# Antibody mutations at the modelled interface with PufQ

The binder covered a mostly helical surface of PufQ from *Rhodovulum sulfidophilum*: a small hydrophobic patch, a stretch rich in lysine and arginine, and a largely nonpolar segment leading to the C terminus.

Target sequence: MTDQTSDVHMVRGHRPPKAEFMVYFTIIFIAALPLAFIASFLAMVRQGDLKTKGPIARAWSQARIITPMIFSA

Starting antibody Fv: VH: QVQLVQSGAEVKKPGASVKVSCKAFGYTFTLNFMHWVRQAPGQGLEWVGWIYPGSGRTNYAQKFQGRVTMTRDTSISTAYMELSRLRSDDTAVYYCARNSVYTLYLDIWGQGTMVTVSS VL: DIQMTQSPSSVSASVGDRVTIACRASESVDGELNWYQQRPGKAPQLLIYAADELASGVPSRFSGSGSGTDFTLTINSLQPEDFATYYCQQVVSQPWTFGGGTKLEIK

Backbone model:
Amino acid sequence: MTDQTSDVHMVRGHRPPKAEFMVYFTIIFIAALPLAFIASFLAMVRQGDLKTKGPIARAWSQARIITPMIFSA
Amino acid sequence: QVQLVQSGAEVKKPGASVKVSCKAFGYTFTLNFMHWVRQAPGQGLEWVGWIYPGSGRTNYAQKFQGRVTMTRDTSISTAYMELSRLRSDDTAVYYCARNSVYTLYLDIWGQGTMVTVSS
Amino acid sequence: DIQMTQSPSSVSASVGDRVTIACRASESVDGELNWYQQRPGKAPQLLIYAADELASGVPSRFSGSGSGTDFTLTINSLQPEDFATYYCQQVVSQPWTFGGGTKLEIK
Repeated sequence: MTDQTSDVHMVRGHRPPKAEFMVYFTIIFIAALPLAFIASFLAMVRQGDLKTKGPIARAWSQARIITPMIFSA
Repeated sequence: QVQLVQSGAEVKKPGASVKVSCKAFGYTFTLNFMHWVRQAPGQGLEWVGWIYPGSGRTNYAQKFQGRVTMTRDTSISTAYMELSRLRSDDTAVYYCARNSVYTLYLDIWGQGTMVTVSS
Repeated sequence: DIQMTQSPSSVSASVGDRVTIACRASESVDGELNWYQQRPGKAPQLLIYAADELASGVPSRFSGSGSGTDFTLTINSLQPEDFATYYCQQVVSQPWTFGGGTKLEIK
């Protein structure tokens, strides 16, 4: 008999609780901020212009796009 | 030095399966998505799917759903793409490419694996 | 799925010319657009990310611009090594889709 009991209690991996999603989102956003500020500074020094997207917006985009890719694991 | 090294060229008959490998060097394999992208001769780039080696989670393009399987072996930092029920229009160069969890781009690409499907 | 349309499909130019390649998305991708360069017989390489950020080691003669649905890649003063095929890619939503490519040929 295959082990069917693990499937019965299986968490729906595609829709975790809203609070857990927000925690992962926040962690990725906070981690991305220092990197985005450093990258924006280095880009300004290297390229000599202001970018269309600031470091906060960049970190937000990374968290918004990457979190669903990781989270559904 | 960061690099991806793919398995060698394959020649297959229609209806067979092919399994291409991609070994990662110089970075943390489990913290980076591995994408597979193919290119038919003289054609553009076509996304096949990705695997997240940390979890084994996969996402496949709808066109390949049911025919492609992506796996990985974290002990040797190697990703695999298996494509079954091959047809002549599956003839292409298959690339692996990584996407760090901190970035939104494919910055390191393998050298490509030519898969030829012919009678 | 977001469709990415590149134009022109090919362009002929001489060394020293300025070339502009366009990429249009079927819906807004904000600024989440990448450009890749593929030389004949080689794997693609990242050229530009986030619409206008040069990847490491990319010469300053390359630049990107645009937001929303309309994007351009500009190459100032073409060099012999720039003759290649260029692909845009949106990364705002899955599946991450590529444009059809623009082949840049020597005149």

All structures were computed, and every binding outcome was inferred from them rather than measured. The prefixes H: and L: mark the antibody's heavy and light chains, each numbered sequentially, and unprefixed residues belong to PufQ. Each mutant was compared with its parent, the best design up to that point.

## CDR-H2 and the target's C terminus

H:Tyr52→Phe removed the hydroxyl from a ring that lay against Ile70. The modelled interface was essentially unchanged in quality, and the parent was kept. Phenylalanine still met Ile70, suggesting that the hydroxyl contributed little.

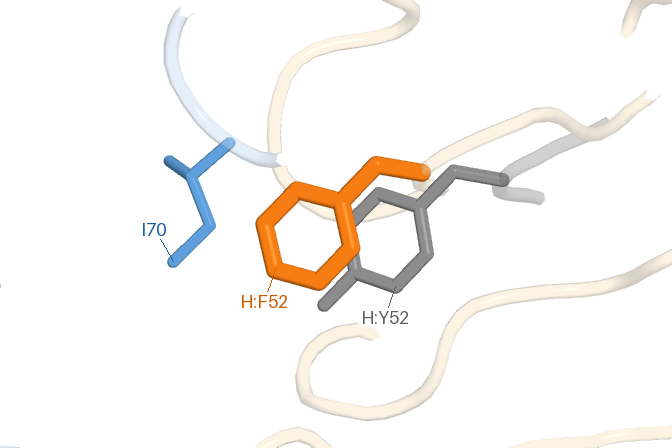
H:Tyr52→Phe beside Ile70, with the old side chain in gray, the new one in orange and the target in blue. The close-ups each come from a single predicted structure, whose polar contacts are dashed; the text follows the consensus of the predictions, so the two can differ.

H:Arg57→Gln/L:Val91→Ile altered an arginine resting on Ser72 and a valine that grazed Ile65. The interface neither improved nor deteriorated, so the parent stayed. The mutant could not be placed reliably on PufQ, leaving its contacts unknown.

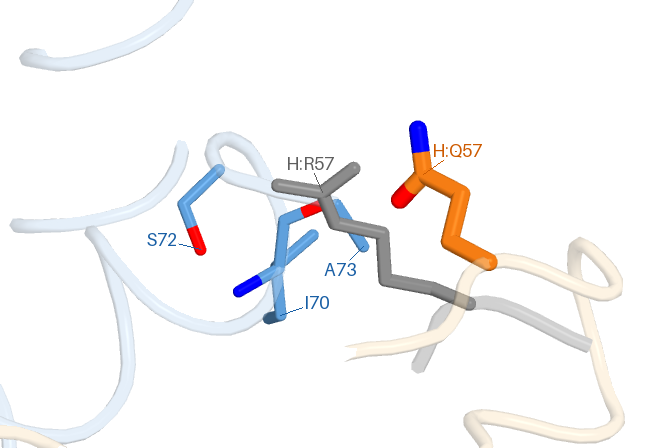
H:Arg57→Gln with Ile70, Ser72 and Ala73.

## The light chain and the lysine-bearing loop

In H:Arg57→Met/L:Asp52→Gln, the same arginine was replaced along with an aspartate that made a backbone hydrogen bond with Lys51 and another hydrogen bond with Thr52. The modelled interface deteriorated, and no dependable binding geometry emerged. Losing a negative charge beside this basic loop may have mattered, but neither mutation was tested alone.

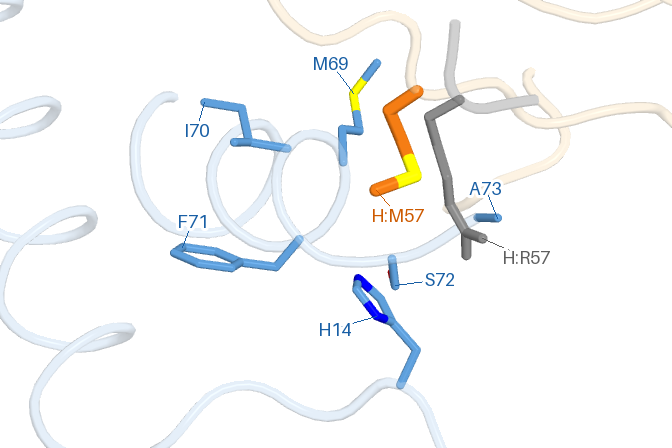
H:Arg57→Met with His14 and the segment from Met69 to Ala73.

H:Thr103→Tyr/L:Asp52→Tyr changed that aspartate and a threonine in marginal contact with Gln62 and Ile66. Again the modelled interface deteriorated, with the binder's position uncertain. Both mutants lacking L:Asp52 had thus fared poorly, consistent with a useful role for it, although each carried a second mutation.

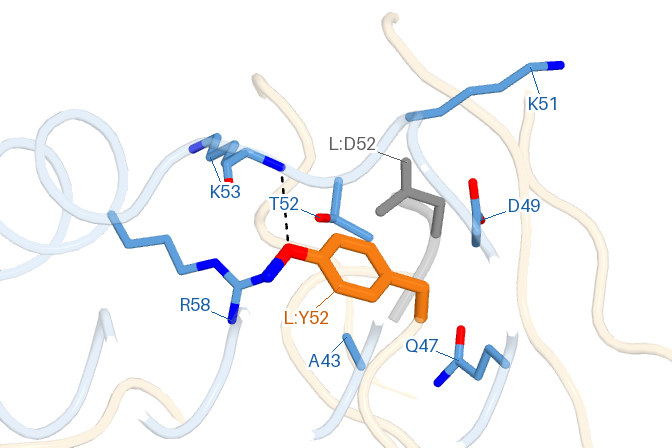
L:Asp52→Tyr among target residues including Gln47, Lys51, Thr52 and Lys53.

L:Glu32→Phe/L:Ala55→His replaced a glutamate that formed a salt bridge with Lys53, hydrogen-bonded to Ser61 and leaned on Ile65, plus an alanine that brushed Arg46. The pair made the modelled interface deteriorate, and the starting design remained the parent. New contacts could not be assigned with confidence. Phenylalanine can make neither of glutamate's polar interactions, a plausible cause, though the histidine may have contributed.

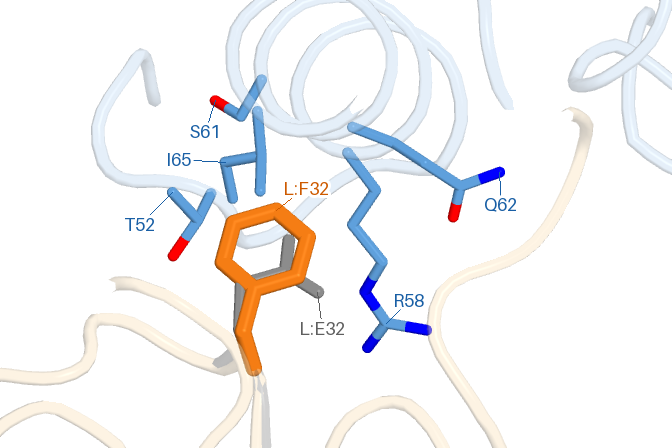
L:Glu32→Phe near Arg58, Ser61 and Ile65, with the old binder superimposed on the new pose.

## The CDR3 loops and CDR-H2 along Gln62 to Ile70

L:Val92→Asp put an acid in place of a valine that scarcely reached Arg64 and Ile65. The modelled interface improved, and this mutant became the parent. The aspartate formed a salt bridge with Arg64, while L:Asp30 gained one with Lys53 and H:Thr103 gained a backbone hydrogen bond with Gln62. Matching the target's positive charge from a previously underused position probably explained the gain.

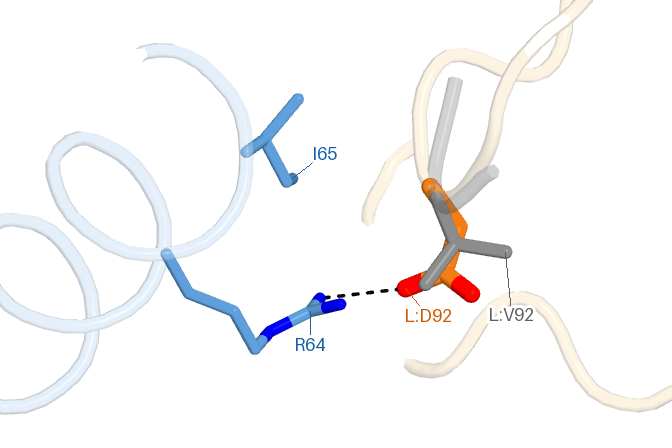
L:Val92→Asp with Arg64 and Ile65.

H:Leu104→Ser shortened a side chain nestled against Gln62, Ile65 and Ile66. The modelled interface held level, and leucine was retained. Serine hydrogen-bonded to Gln62 and still touched Ile65, so polar contacts may have offset the lost hydrophobic surface.

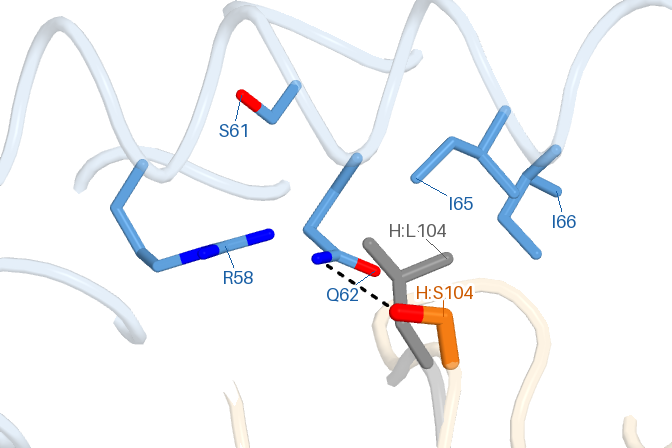
H:Leu104→Ser with Arg58, Ser61, Gln62, Ile65 and Ile66.

H:Tyr52→Met exchanged the ring on Ile70 for a flexible side chain. This made no appreciable difference, and the parent stood. Methionine found no consistent partner on the target, implying that the ring's contact was dispensable or that shifts elsewhere compensated.

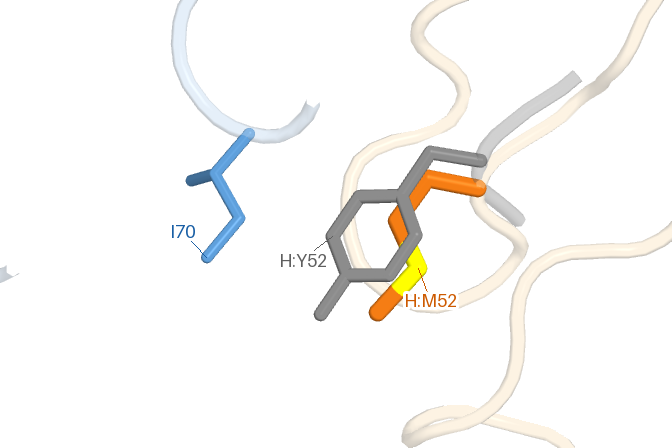
H:Tyr52→Met with Ile70.

H:Tyr52→Phe/L:Gln94→Thr changed residues touching Ile70 and Met69, respectively. The modelled interface was comparable to the parent's, and neither mutation was kept. Threonine preserved the Met69 contact, whereas phenylalanine had no stable one. New contacts from CDR-H2 to His9 may have balanced the losses.

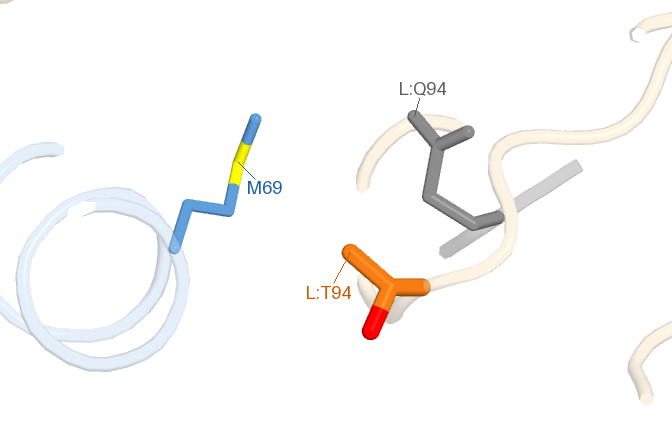
L:Gln94→Thr with Met69.

L:Val91→Trp greatly enlarged a residue that only skimmed Ile65. The interface showed no net change, so valine stayed. Even tryptophan made only glancing contact with Ile65 and Met69, suggesting that this position was poorly placed to add packing.

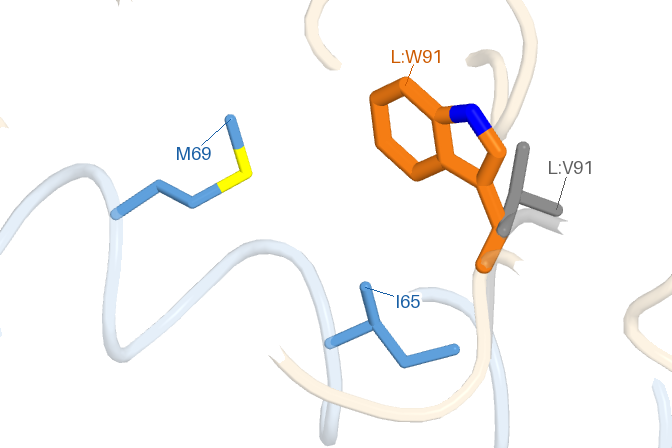
L:Val91→Trp with Ile65 and Met69.

## Heavy-chain rings on the hydrophobic patches

H:Tyr102→Phe took the hydroxyl off a CDR-H3 ring seated on Ala31 and Leu35. With this mutation the modelled interface improved, and it was carried forward alongside L:Asp92. Phenylalanine touched the same residues, so the contacts alone did not explain the gain. A wholly nonpolar ring may suit this patch because burying an unpaired hydroxyl is costly.

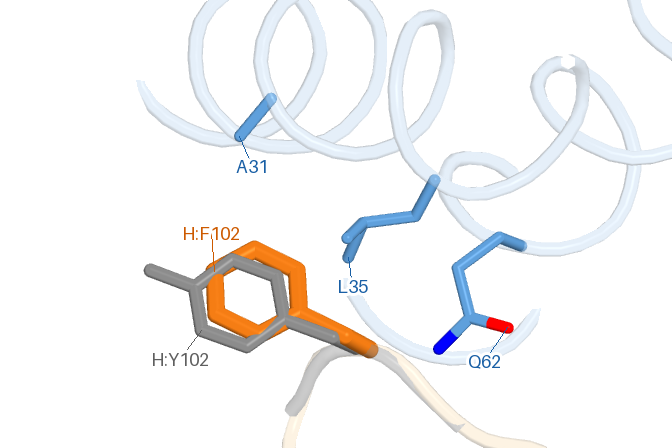
H:Tyr102→Phe with Ala31, Leu35 and Gln62.

H:Phe33→Ile replaced a CDR-H1 ring spanning Ile66, Met69 and Ile70. The modelled interface was about as good as before, and the parent was retained. Isoleucine no longer reached Ile70 but covered Ile66 and Met69, apparently preserving enough hydrophobic contact.

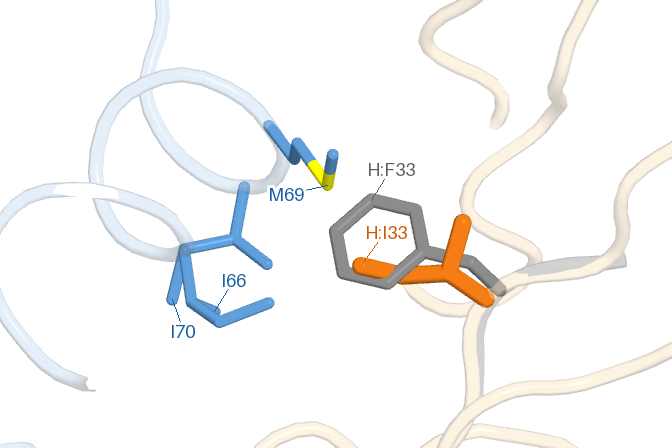
H:Phe33→Ile with Ile66, Met69 and Ile70.

## CDR-L2 and CDR-L3, from the basic stretch to the C terminus

L:Glu53→Ile/L:Gln94→Arg changed a glutamate lying against Lys51 and a glutamine lying against Met69. The modelled interface improved greatly, and both mutations passed into the parent. Isoleucine settled against Arg58, while the new arginine contacted Pro68 and Met69 and hydrogen-bonded to Ser72. L:Leu54 also gained a backbone hydrogen bond with Gln47. Isoleucine may suit the aliphatic stem of Arg58, and arginine's length may let it combine packing with a more distant polar contact, but this mutant did not separate their contributions.

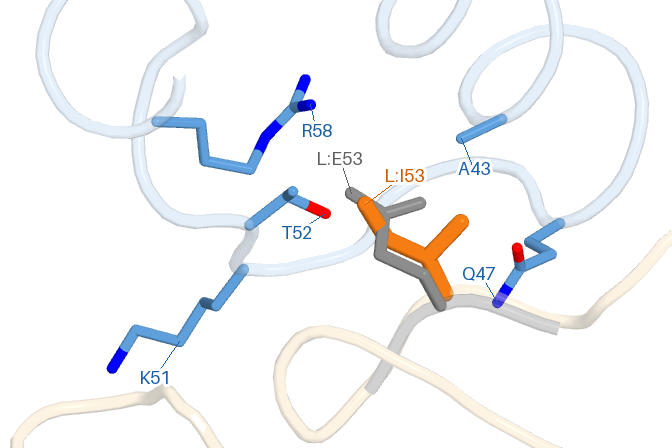
L:Glu53→Ile with Ala43, Gln47, Lys51, Thr52 and Arg58.

H:Tyr52→Phe/L:Ile53→Glu altered the ring on Ile70 and returned the residue on Arg58 to glutamate. A large deterioration of the modelled interface followed, and the mutant was discarded. Phenylalanine kept its contact, but glutamate moved back to Lys51, and L:Leu54 lost its backbone hydrogen bonds with Arg46 and Gln47. Because H:Tyr52→Phe had been neutral in an earlier parent, glutamate was the likelier cause. Despite the basic surroundings, isoleucine seemed to seat CDR-L2 better than an acid did.

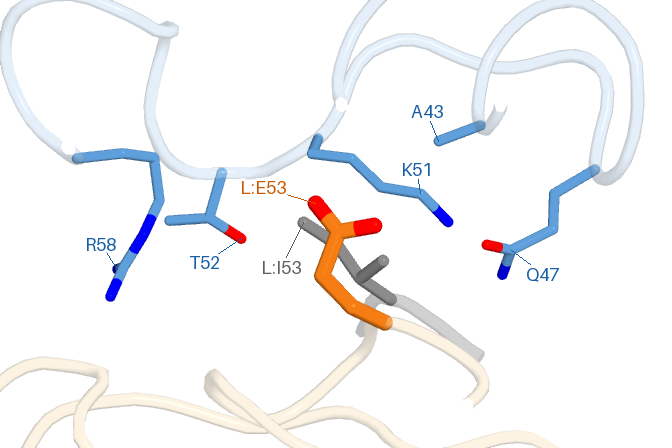
L:Ile53→Glu with Ala43, Gln47, Lys51, Thr52 and Arg58.

L:Val91→Ile added one carbon to the valine at the fringe of Ile65. The modelled interface deteriorated, and valine was kept. Isoleucine made the same faint contact, and small shifts around Ser72 and Ala73 offered no clear explanation. Size alone was an unlikely cause, since tryptophan had been tolerated earlier.

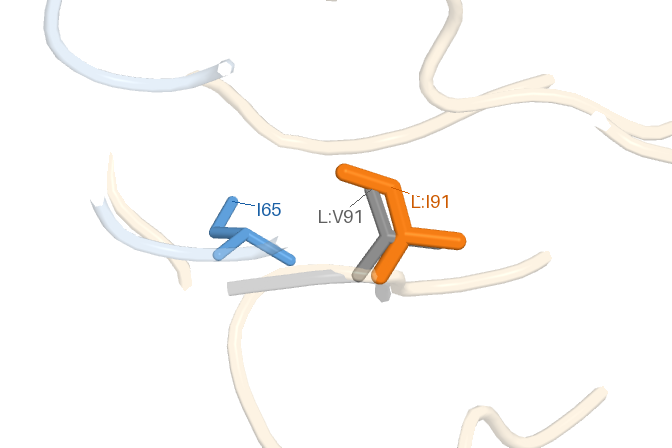
L:Val91→Ile with Ile65.

## The whole interface

The best design carried H:Tyr102→Phe/L:Glu53→Ile/L:Val92→Asp/L:Gln94→Arg. Its interface was modelled with confidence and was greatly improved over that of the starting design.

Final sequence: VH: QVQLVQSGAEVKKPGASVKVSCKAFGYTFTLNFMHWVRQAPGQGLEWVGWIYPGSGRTNYAQKFQGRVTMTRDTSISTAYMELSRLRSDDTAVYYCARNSVFTLYLDIWGQGTMVTVSS VL: DIQMTQSPSSVSASVGDRVTIACRASESVDGELNWYQQRPGKAPQLLIYAADILASGVPSRFSGSGSGTDFTLTINSLQPEDFATYYCQQVDSRPWTFGGGTKLEIK

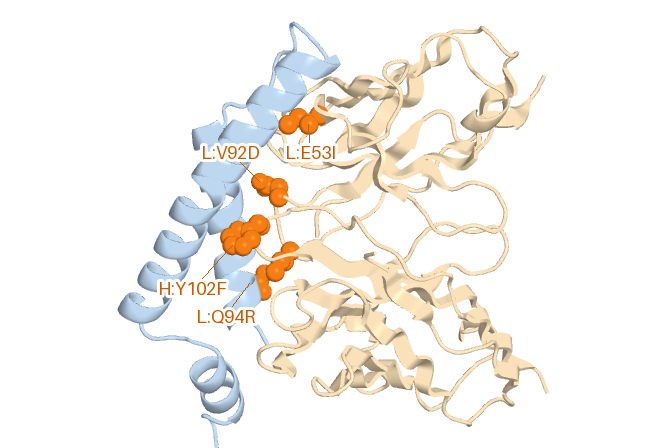
The final complex, with PufQ in pale blue, the binder in pale orange and the side chains that differ from the start as orange spheres.

On the hydrophobic patches, the predictions favored nonpolar side chains, notably H:Phe102 over tyrosine against Ala31 and Leu35. H:Phe33, H:Trp50, H:Leu104 and L:Trp96 together covered Ile65, Ile66, Met69 and Ile70, although smaller residues were tolerated in place of H:Phe33 and H:Leu104.

On the basic stretch, they favored acids where salt bridges formed: L:Asp92 with Arg64, and the original L:Asp30 and L:Glu32 with Lys53. They also favored the combination of hydrophobic L:Ile53 against Arg58 and long, hydrogen-bonding L:Arg94 across Pro68, Met69 and Ser72, with CDR-L2 held by backbone hydrogen bonds at Arg46 and Gln47.

Replacing H:Tyr52 brought no predicted benefit. The models argued against returning L:Ile53 to glutamate or exchanging L:Val91 for isoleucine and, less certainly because only paired mutations were tried, against removing the acids L:Glu32 and L:Asp52.